Student: The surface this nanobody covers is a patch of helices and connecting loops on the HTH-type transcriptional regulator SinR, from unclassified Variovorax. Here are the two chains, each numbered straight through from its first residue.
Target, SinR: MPATRHPTSASFTLAANLRTFRTRAGLSQEELADRAGVHRTYVSQVERQVVNPTLASVSKLADALGLPLARLLDGTTAPDSAPHRLRSGPRGWIA
Starting nanobody: QVQLQESGGGLVQPGGSLRLSCAASGSTFGINLMGWYRQPPGKQREWVATIFSLGGIEYADSVKGRFAISRDNAKNTVYLQMNDLKPEDTAVYYCNARSKRGSSWGQGTQVTVSS

Folding the sequences together gives this model.
């Protein structure tokens, strides 16, 4: 049986990182799309890997998240392993 | 509108430390993230660190382990603790905030690391 490996493609990494940073910023998919100046469904399509995004559009998404493009494509970023995370960190920053 | 005021820059020897502050004022409600950028002499502005409103911090590889970003929500202030400073850290450091109203930048504070 093939191992349940994540694809090594940039599209998988981008989808996972985009969701992670978007949720950390408290943005819905449509809110991020609006901030980035892309179509309202584009973030959903990227996160579902049903679109082949352009470099320009990914750059707009990264800018809206206050990160360089390279950070969105970095495979060492905290993955969306959150599905099994019970409580791995604080509830946000110290008030 | 959000106004950002940086402070804490100055001249320091290699290996030294500085703490930068960025005080946010005005319409600060709804800030989703804040960050630090820097512009070394003769170079493009580059990203340093980002702190997200619901948690999480990201650092540029060149500063990991030496710099620490933090936030004091009561003061609407973000800090950048810079340790083990190197000549290549010399730059104007800018604070940035992103919200529904768009992106806001401070005027910058000069950090000079010289032997």
């Amino acid at each position: 049986m093939p191992a349940t490996r994540h694809p090594t493609s940039a599209s998988f990494t981008l989808a996972a990182n985009l969701r992670t940073f978007r949720t950390r910023a408290g943005l819905s998919q449509e809110e991020l799309a609006d901030r980035a100046g892309v179509h309202r469904t584009y973030v959903s399509q990227v996160e579902r890997q049903v679109v082949n995004p352009t470099l320009a559009s990914v750059s707009k998404l990264a800018d809206a998240l206050g990160l360089p493009l390279a950070r969105l494509l970095d495979g060492t970023t905290a993955p969306d392993s959150a599905p099994h995370r019970l409580r791995s960190g604080p509830r946000g920053w110290i008030a | 509108q959000v106004q950002l005021q940086e402070s804490g820059g100055g001249l320091v020897q290699p290996g030294g430390s500085l703490r930068l502050s960025c005080a946010a004022s005005g319409s600060t409600f709804g800030i989703n993230l804040m960050g630090w950028y820097r512009q070394p002499p003769g170079k493009q502005r580059e990203w340093v660190a980002t702190i997200f409103s619901l948690g999480g911090i990201e650092y540029a590889d060149s500063v990991k382990g030496r710099f620490a970003i933090s936030r004091d929500n009561a003061k609407n202030t973000v800090y950048l603790q810079m340790n083990d400073l190197k000549p290549e850290d010399t730059a104007v450091y800018y604070c940035n905030a992103r919200s529904k109203r768009g992106s806001s930048w401070g005027q910058g504070t000069q950090v000079t690391v010289s032997s």
What does the patch look like to a binder?

Tutor: It is mixed. Target residues Phe21, Ala25, Leu27, Leu65, Leu67 and Trp93 offer greasy contacts, while Arg24, Arg35 and Arg71 bring positive charge and Asp63 a negative one. The binder's CDR2 does much of the work: its Phe52 packs on Phe21, Arg24, Ala25 and Leu67, and its Glu58 pairs with Arg24 and Arg71. CDR1 and CDR3 cover the rest. One caution: a structure prediction model produced the complexes and the binding outcomes alike, and nothing here was measured.

Student: Take Leu54→Asp with Ile57→Thr, both in CDR2. What would you expect against the target?

Tutor: Stronger binding, probably, by the prediction, so this pair becomes the current lead. Leu54 packs on the target's Arg24 and Gly26; Asp54 keeps the backbone-to-backbone hydrogen bond with Arg24 and still packs on it. Position 57 goes from no steady contact to a light touch on Arg24. Nearby, the binder's Ser53 gains hydrogen bonds to the backbone of Arg24 and Ala25. An acidic side chain plausibly suits a spot beside an arginine, but the two mutations aren't separated.

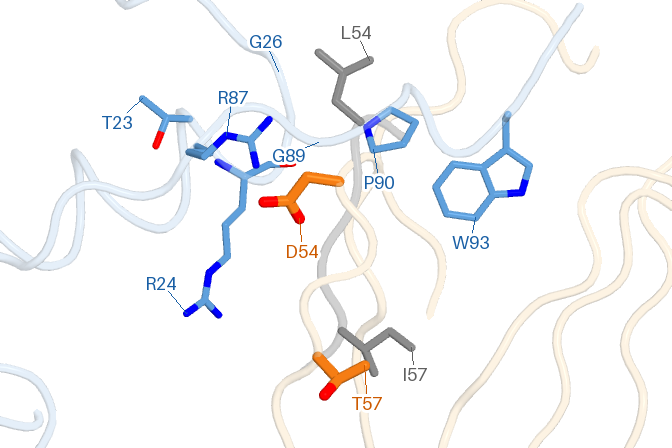
Close-up of Leu54→Asp and Ile57→Thr, with the old side chains gray, the new ones orange and the target's residues blue, including Arg24, Gly26 and Trp93. Only one of the repeated predictions is pictured each time, with dashes for its possible hydrogen bonds; the text counts only contacts that most of the models share.

Student: Thinking about Ser53→Lys, next door in CDR2. Worth it?

Tutor: Probably, yes. A gain in binding is predicted, and Lys53 joins the current lead. Ser53 uses its side chain to bond to the backbone of Arg24 and Ala25, and its own backbone to bond with Gly92. Lys53 has a backbone-to-backbone bond with Arg24 and packs on Ala25. Two contacts elsewhere disappear, Ile51 on Trp93 and Asn73 on Gly92, so the contacts alone don't explain the gain. Lysine's longer side chain may help it cover Ala25.

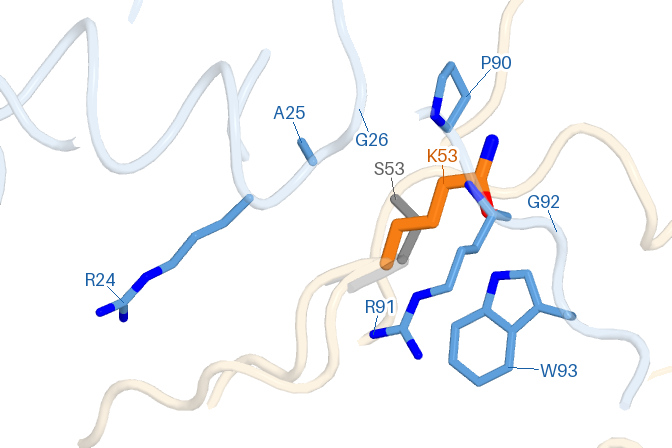
Close-up of Ser53→Lys, with target residues Arg24, Ala25, Gly92 and Trp93 among those drawn.

Student: If Leu33→Gln went into CDR1, would the complex be more or less stable?

Tutor: Less stable, according to the model, so the current lead stays. Leu33 packs on the target's Leu65. Gln33 instead hydrogen-bonds to Arg35 and to the backbone of Leu65, but the pose shifts. Asn32 loses its packing on Ala25 and Leu27, and Thr50 its bond to the backbone of Gly66. A likely reason is that a polar side chain is a poor swap for a greasy one facing a leucine.

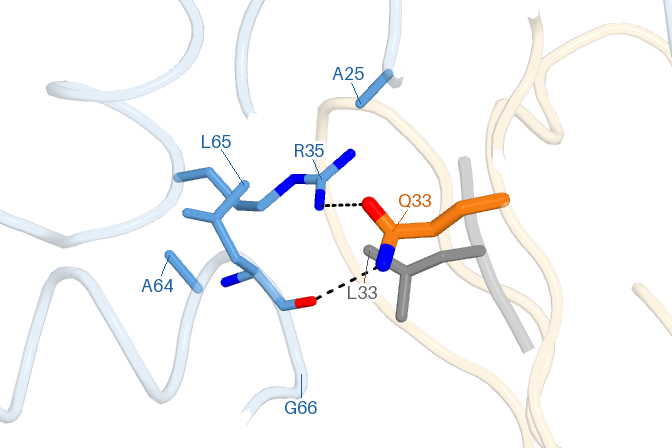
Close-up of Leu33→Gln, with target residues Arg35, Leu65 and Gly66 among those drawn.

Student: What about Lys53→Gln together with Arg98→Phe, the second one in CDR3?

Tutor: Expect much weaker binding; the predicted drop is large, and the lead is unchanged. Gln53 keeps both of the contacts Lys53 makes, to Arg24 and Ala25. Arg98 hydrogen-bonds to the backbone of Asp63 and packs on Gly66, whereas Phe98 only packs on Ala64. Phenylalanine's side chain can't hydrogen-bond that way, which may matter here, though the pair doesn't show how much each mutation costs.

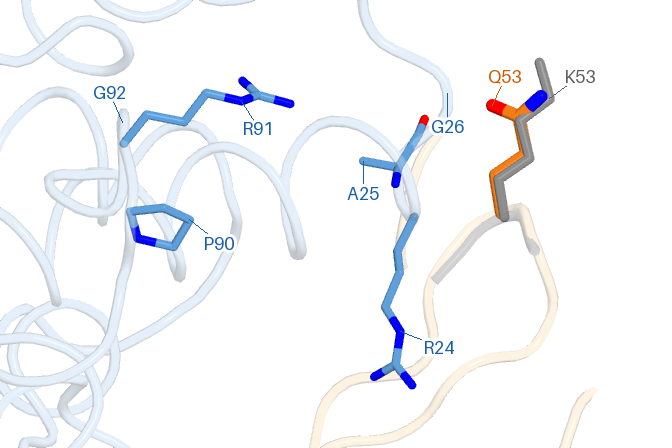
Close-up of Lys53→Gln, with target residues Arg24, Ala25 and Gly92 among those drawn.

Student: And Ile31→Asp in CDR1, is that worth trying?

Tutor: Probably not; binding is predicted to fall, and the lead stands. Ile31 has no steady contact in this lead, and Asp31 gains a hydrogen bond from its backbone to Arg35. The cost shows up next door: Asn32 loses its bond to the backbone of Ala25 and its packing on Ala25 and Leu27. Putting a charge in place of a greasy side chain may disturb that stretch of CDR1.

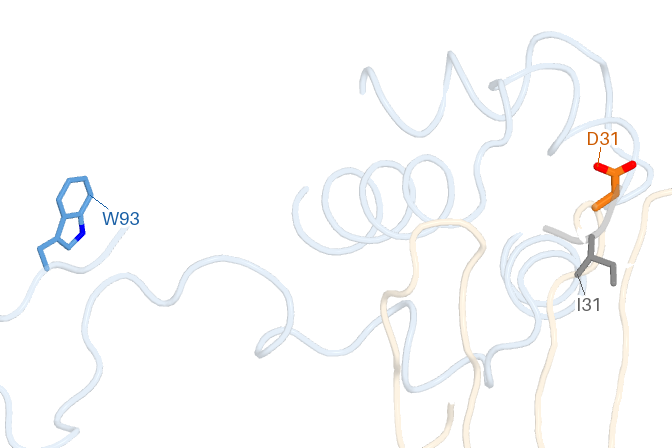
Close-up of Ile31→Asp, with target residue Trp93 drawn.

Student: Suppose Asn32→Gln and Glu58→Arg go in together, one in CDR1 and one in CDR2. More stable, or less?

Tutor: Far less stable, by the prediction, and the lead doesn't move. In the lead, Asn32 bonds to Arg35 and to the backbone of Ala25, while Glu58 forms salt bridges with Arg24 and Arg71. The model can't place the double mutant reliably, so its new contacts can't be read. Arg58 would set positive charge against two arginines, a plausible problem, but Asn32→Gln may share the blame.

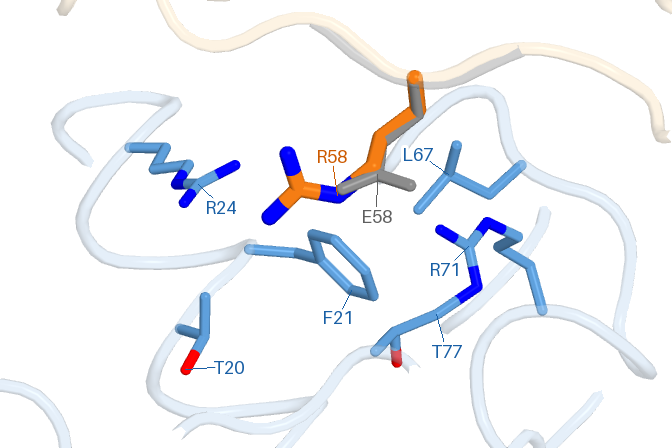
Close-up of Glu58→Arg, laid onto the earlier design's pose, with target residues Phe21, Arg24, Leu67 and Arg71 among those drawn.

Student: Arg98→Lys swaps one basic residue for another in CDR3. What would you expect?

Tutor: Stronger binding, probably, on the model's ranking, so Lys98 enters the current lead. Like Arg98, Lys98 bonds to the backbone of Asp63 and packs on Gly66, and it adds packing on Ala64. Elsewhere Asp54 now forms a salt bridge with Arg24, while Tyr37 loses its bond to the backbone of Gly66 and Trp47 its packing on Arg71. The smaller basic side chain perhaps fits this spot better.

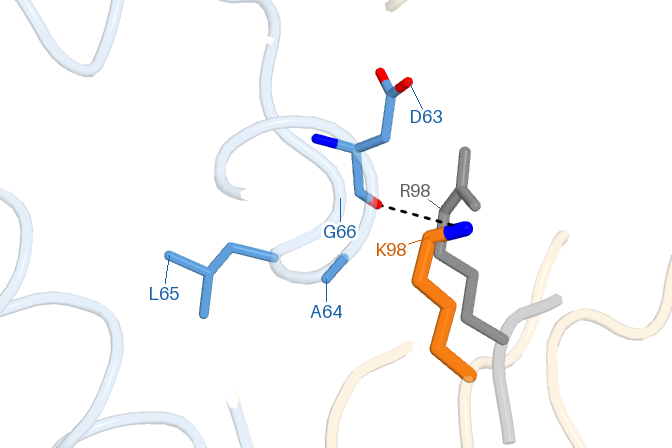
Close-up of Arg98→Lys, with target residues Asp63, Ala64, Leu65 and Gly66.

Student: Back to CDR2 with Lys53→Leu. Worth it for binding?

Tutor: Probably not; a fall is predicted, and Lys53 stays. Leu53 keeps the backbone bond with Arg24 and the packing on Ala25, and also reaches Pro90. Asp61 gains a salt bridge with Arg71, yet Asn32 loses Ala25, Lys98 loses Ala64 and Ser99 loses its backbone bond to Arg35. With contacts both won and lost, the cause is unclear; losing lysine's charge is one possibility.

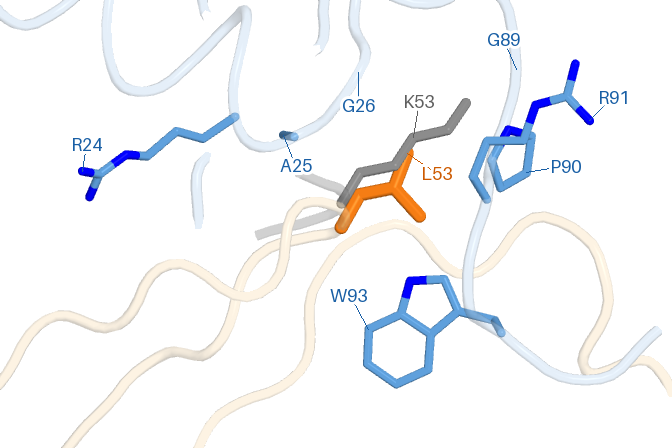
Close-up of Lys53→Leu, with target residues Arg24, Ala25, Pro90 and Trp93 among those drawn.

Student: Asp54→Lys reverses the charge beside it. Does the complex become more or less stable?

Tutor: About equally stable, as far as the model can tell, so the lead is kept. Lys54 gives up the salt bridge with Arg24 but keeps the backbone bond and the packing there, and adds Gly26. Lys53 no longer packs on Ala25. Meanwhile Asp61 forms a salt bridge with Arg71, which may offset the charge pair lost at Arg24.

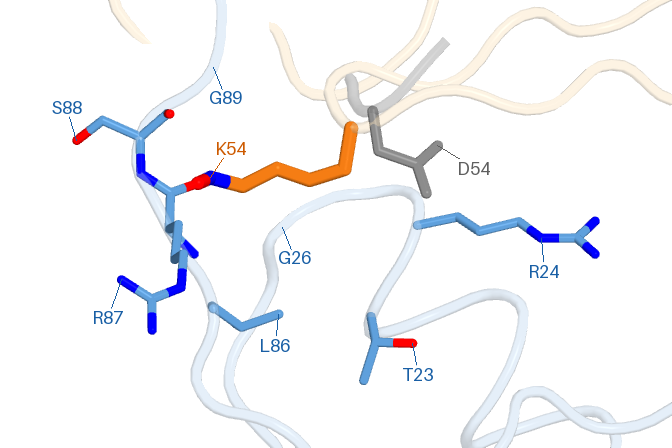
Close-up of Asp54→Lys, with target residues Arg24 and Gly26 among those drawn.

Student: What would you expect from Phe52→Lys in CDR2 plus Lys98→Arg in CDR3?

Tutor: Much weaker binding is predicted, and the lead holds. Phe52 packs on Phe21, Arg24, Ala25 and Leu67, and Lys98 holds the backbone of Asp63. The double mutant has no reliably modelled pose to compare. Lys98→Arg alone would only restore the previous lead, whose predicted deficit is smaller, so replacing the aromatic Phe52 with a charged side chain probably adds harm.

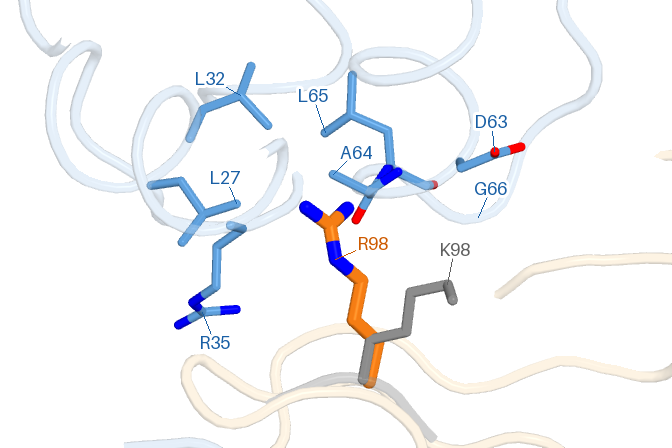
Close-up of Lys98→Arg, laid onto the earlier design's pose, with target residues Asp63, Ala64 and Gly66 among those drawn.

Student: Thinking about Lys53→Arg. Worth it?

Tutor: Not for binding; no real change is predicted, and the lead keeps its lysine. Arg53 retains the backbone bond with Arg24 and the packing on Ala25, and adds packing on Trp93. That extra contact brings no predicted benefit. Both side chains are positively charged, which may be why they rank alike.

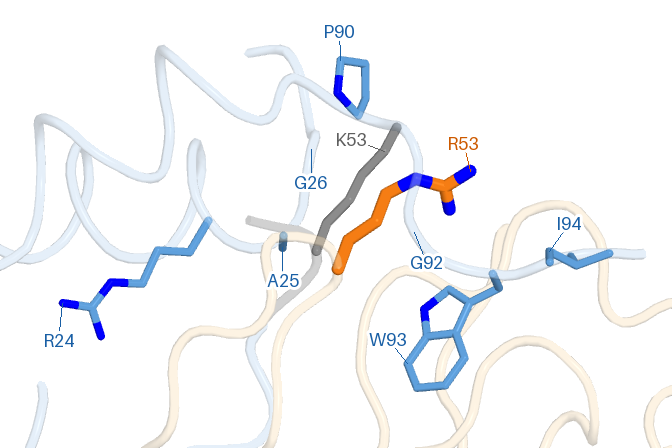
Close-up of Lys53→Arg, with target residues Arg24, Ala25 and Trp93 among those drawn.

Student: If Gly56→Phe and Thr57→Arg both went into CDR2, how would the complex fare?

Tutor: It would be far less stable, the model suggests, and the lead remains. Gly56 and Thr57 each make only slight contact with Arg24. Phe56 packs on that arginine, while Arg57 finds no steady partner. Trp47 gains packing on Arg71, but Asn32 loses Ala25. Those changes don't account for so large a drop. Added bulk at a glycine might contribute, but neither mutation is tested alone.

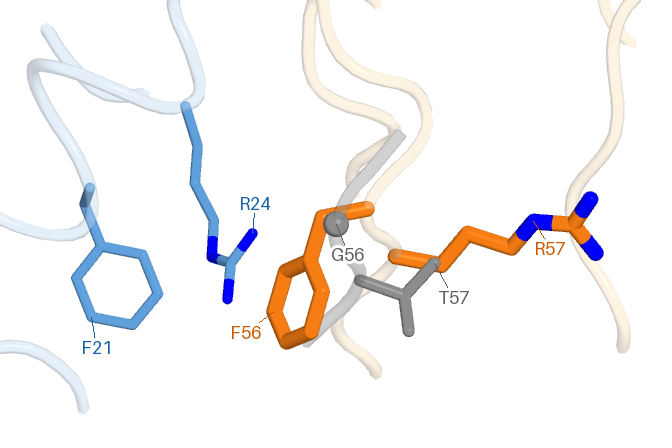
Close-up of Gly56→Phe and Thr57→Arg, with target residues Phe21 and Arg24.

Student: Lys53→Trp with Asp54→Tyr puts two aromatics side by side in CDR2. What then?

Tutor: Expect much weaker binding, going by the prediction; the lead is untouched. Lys53 packs on Ala25, Asp54 has its salt bridge with Arg24, and both bond to Arg24 through their backbones. No dependable pose emerges for the double mutant, so what replaces those contacts is unknown. The pair removes two charged side chains and adds bulk, either of which could hurt.

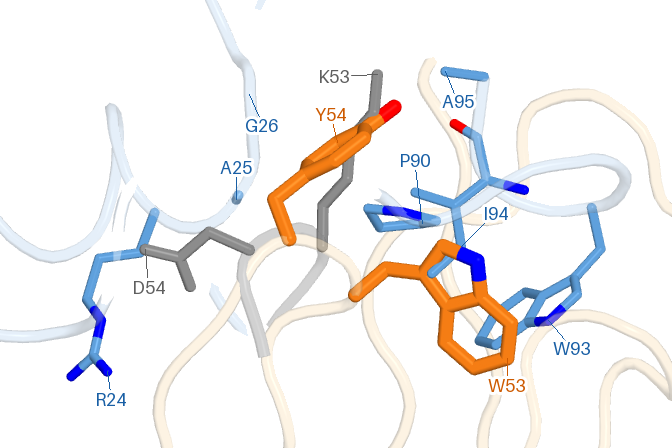
Close-up of Lys53→Trp and Asp54→Tyr, laid onto the earlier design's pose, with target residues Arg24, Ala25 and Trp93 among those drawn.

Student: Is Ile31→Trp worth it, in CDR1?

Tutor: Probably not; predicted binding falls, and Ile31 stays in the lead. Ile31 now packs on the target's Trp93, but Trp31 has no steady contact at all. The pose shifts, and a new salt bridge between the binder's Lys100 and the target's Glu31 doesn't make up for it. The larger side chain may simply not fit where isoleucine does.

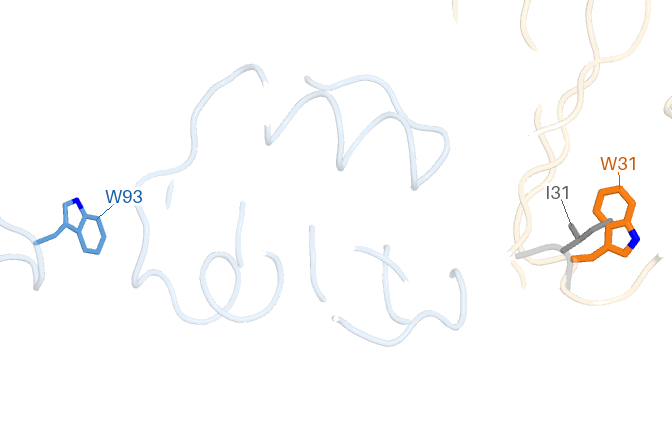
Close-up of Ile31→Trp, with target residue Trp93 drawn.

Student: Would Lys53→Met make the complex more stable or less?

Tutor: Far less stable, in the model's estimate, so the lead stays put. Met53 keeps the contacts with Arg24 and Ala25 and adds packing on Gly26 and Gly92. Asn32, however, loses its packing on Ala25 and Leu27. More local contact clearly isn't enough here; the missing positive charge may be part of the reason.

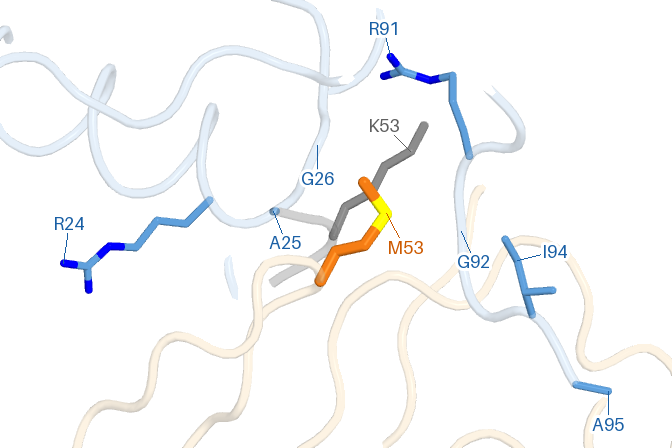
Close-up of Lys53→Met, with target residues Arg24, Ala25, Gly26 and Gly92 among those drawn.

Student: What would you expect from Lys53→Ala in CDR2 with Lys100→Arg in CDR3?

Tutor: Much weaker binding, by prediction, and no change of lead. Ala53 still bonds to Arg24 through its backbone and packs on Ala25. Lys100 only grazes Arg35, whereas Arg100 forms a salt bridge with the target's Glu31. Even so, the pose shifts and Asn32 loses Ala25. Shortening residue 53 and removing its charge may hurt, but the two mutations can't be told apart.

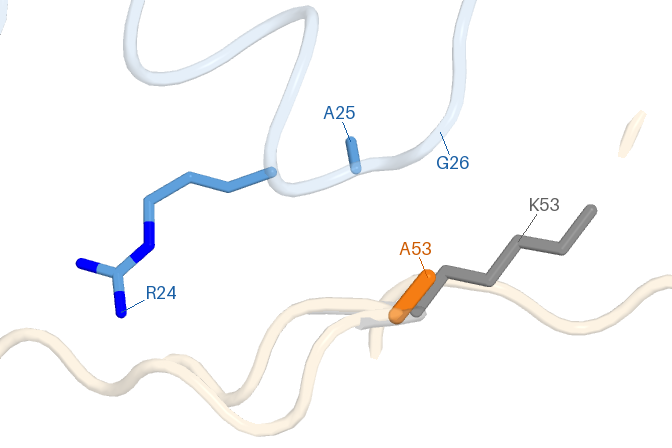
Close-up of Lys53→Ala, with the old binder laid onto the new pose and target residues Arg24, Ala25 and Gly26.

Student: And Thr50→Tyr, in CDR2?

Tutor: Probably not worth it; a large fall in binding is predicted, and the lead keeps Thr50. That threonine's side chain hydrogen-bonds to the backbone of Gly66. With Tyr50 the model settles on no trustworthy pose, so the new contacts are unknown. Tyrosine is much larger, and crowding is a reasonable guess.

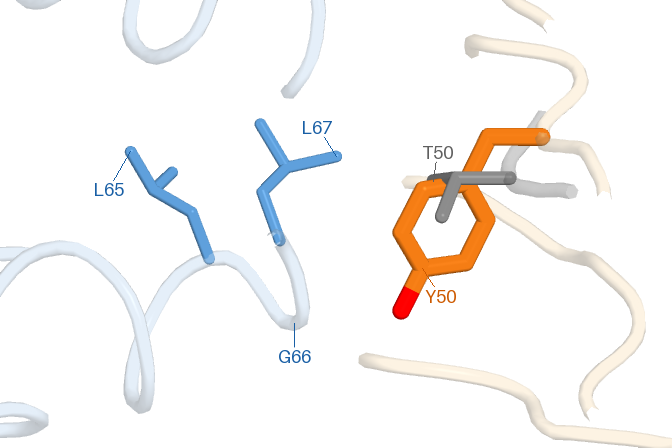
Close-up of Thr50→Tyr, with target residues Leu65, Gly66 and Leu67.

Student: So which design comes out on top?

Tutor: The one carrying Leu54→Asp, Ile57→Thr, Ser53→Lys and Arg98→Lys, predicted to bind far better than the starting nanobody.
Best design: QVQLQESGGGLVQPGGSLRLSCAASGSTFGINLMGWYRQPPGKQREWVATIFKDGGTEYADSVKGRFAISRDNAKNTVYLQMNDLKPEDTAVYYCNAKSKRGSSWGQGTQVTVSS

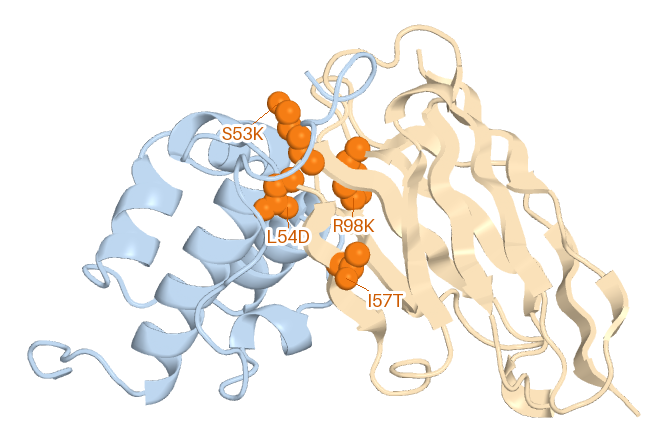
The whole complex, target pale blue and binder pale orange, with the side chains that differ from the start as orange spheres.

Student: What does this target want from a binder, then?

Tutor: The predictions favor a greasy core with charge placed around it. Keep Leu33 against Leu65, and Ile31, which both aspartate and tryptophan fail to better. Phe52 spans Phe21, Ala25 and Leu67, and its one replacement, made alongside another, fares badly. Keep Thr50 small for the Gly66 backbone.

At 53, choose lysine or arginine: leucine and methionine each lose out alone, and glutamine, tryptophan and alanine do so in pairs. At 98, prefer lysine, which outranks arginine, for the Asp63 backbone. Asp54 suits Arg24, though lysine ranks about the same, so that charge pair looks optional. Glu58 facing Arg71 and Asn32 beside Ala25 and Arg35 look worth keeping, but they were only changed together. Avoid bulk at 56 and 57 too, with the same doubt. Above all, don't judge a mutation by its local contacts alone: several keep or add them and are still predicted to bind worse.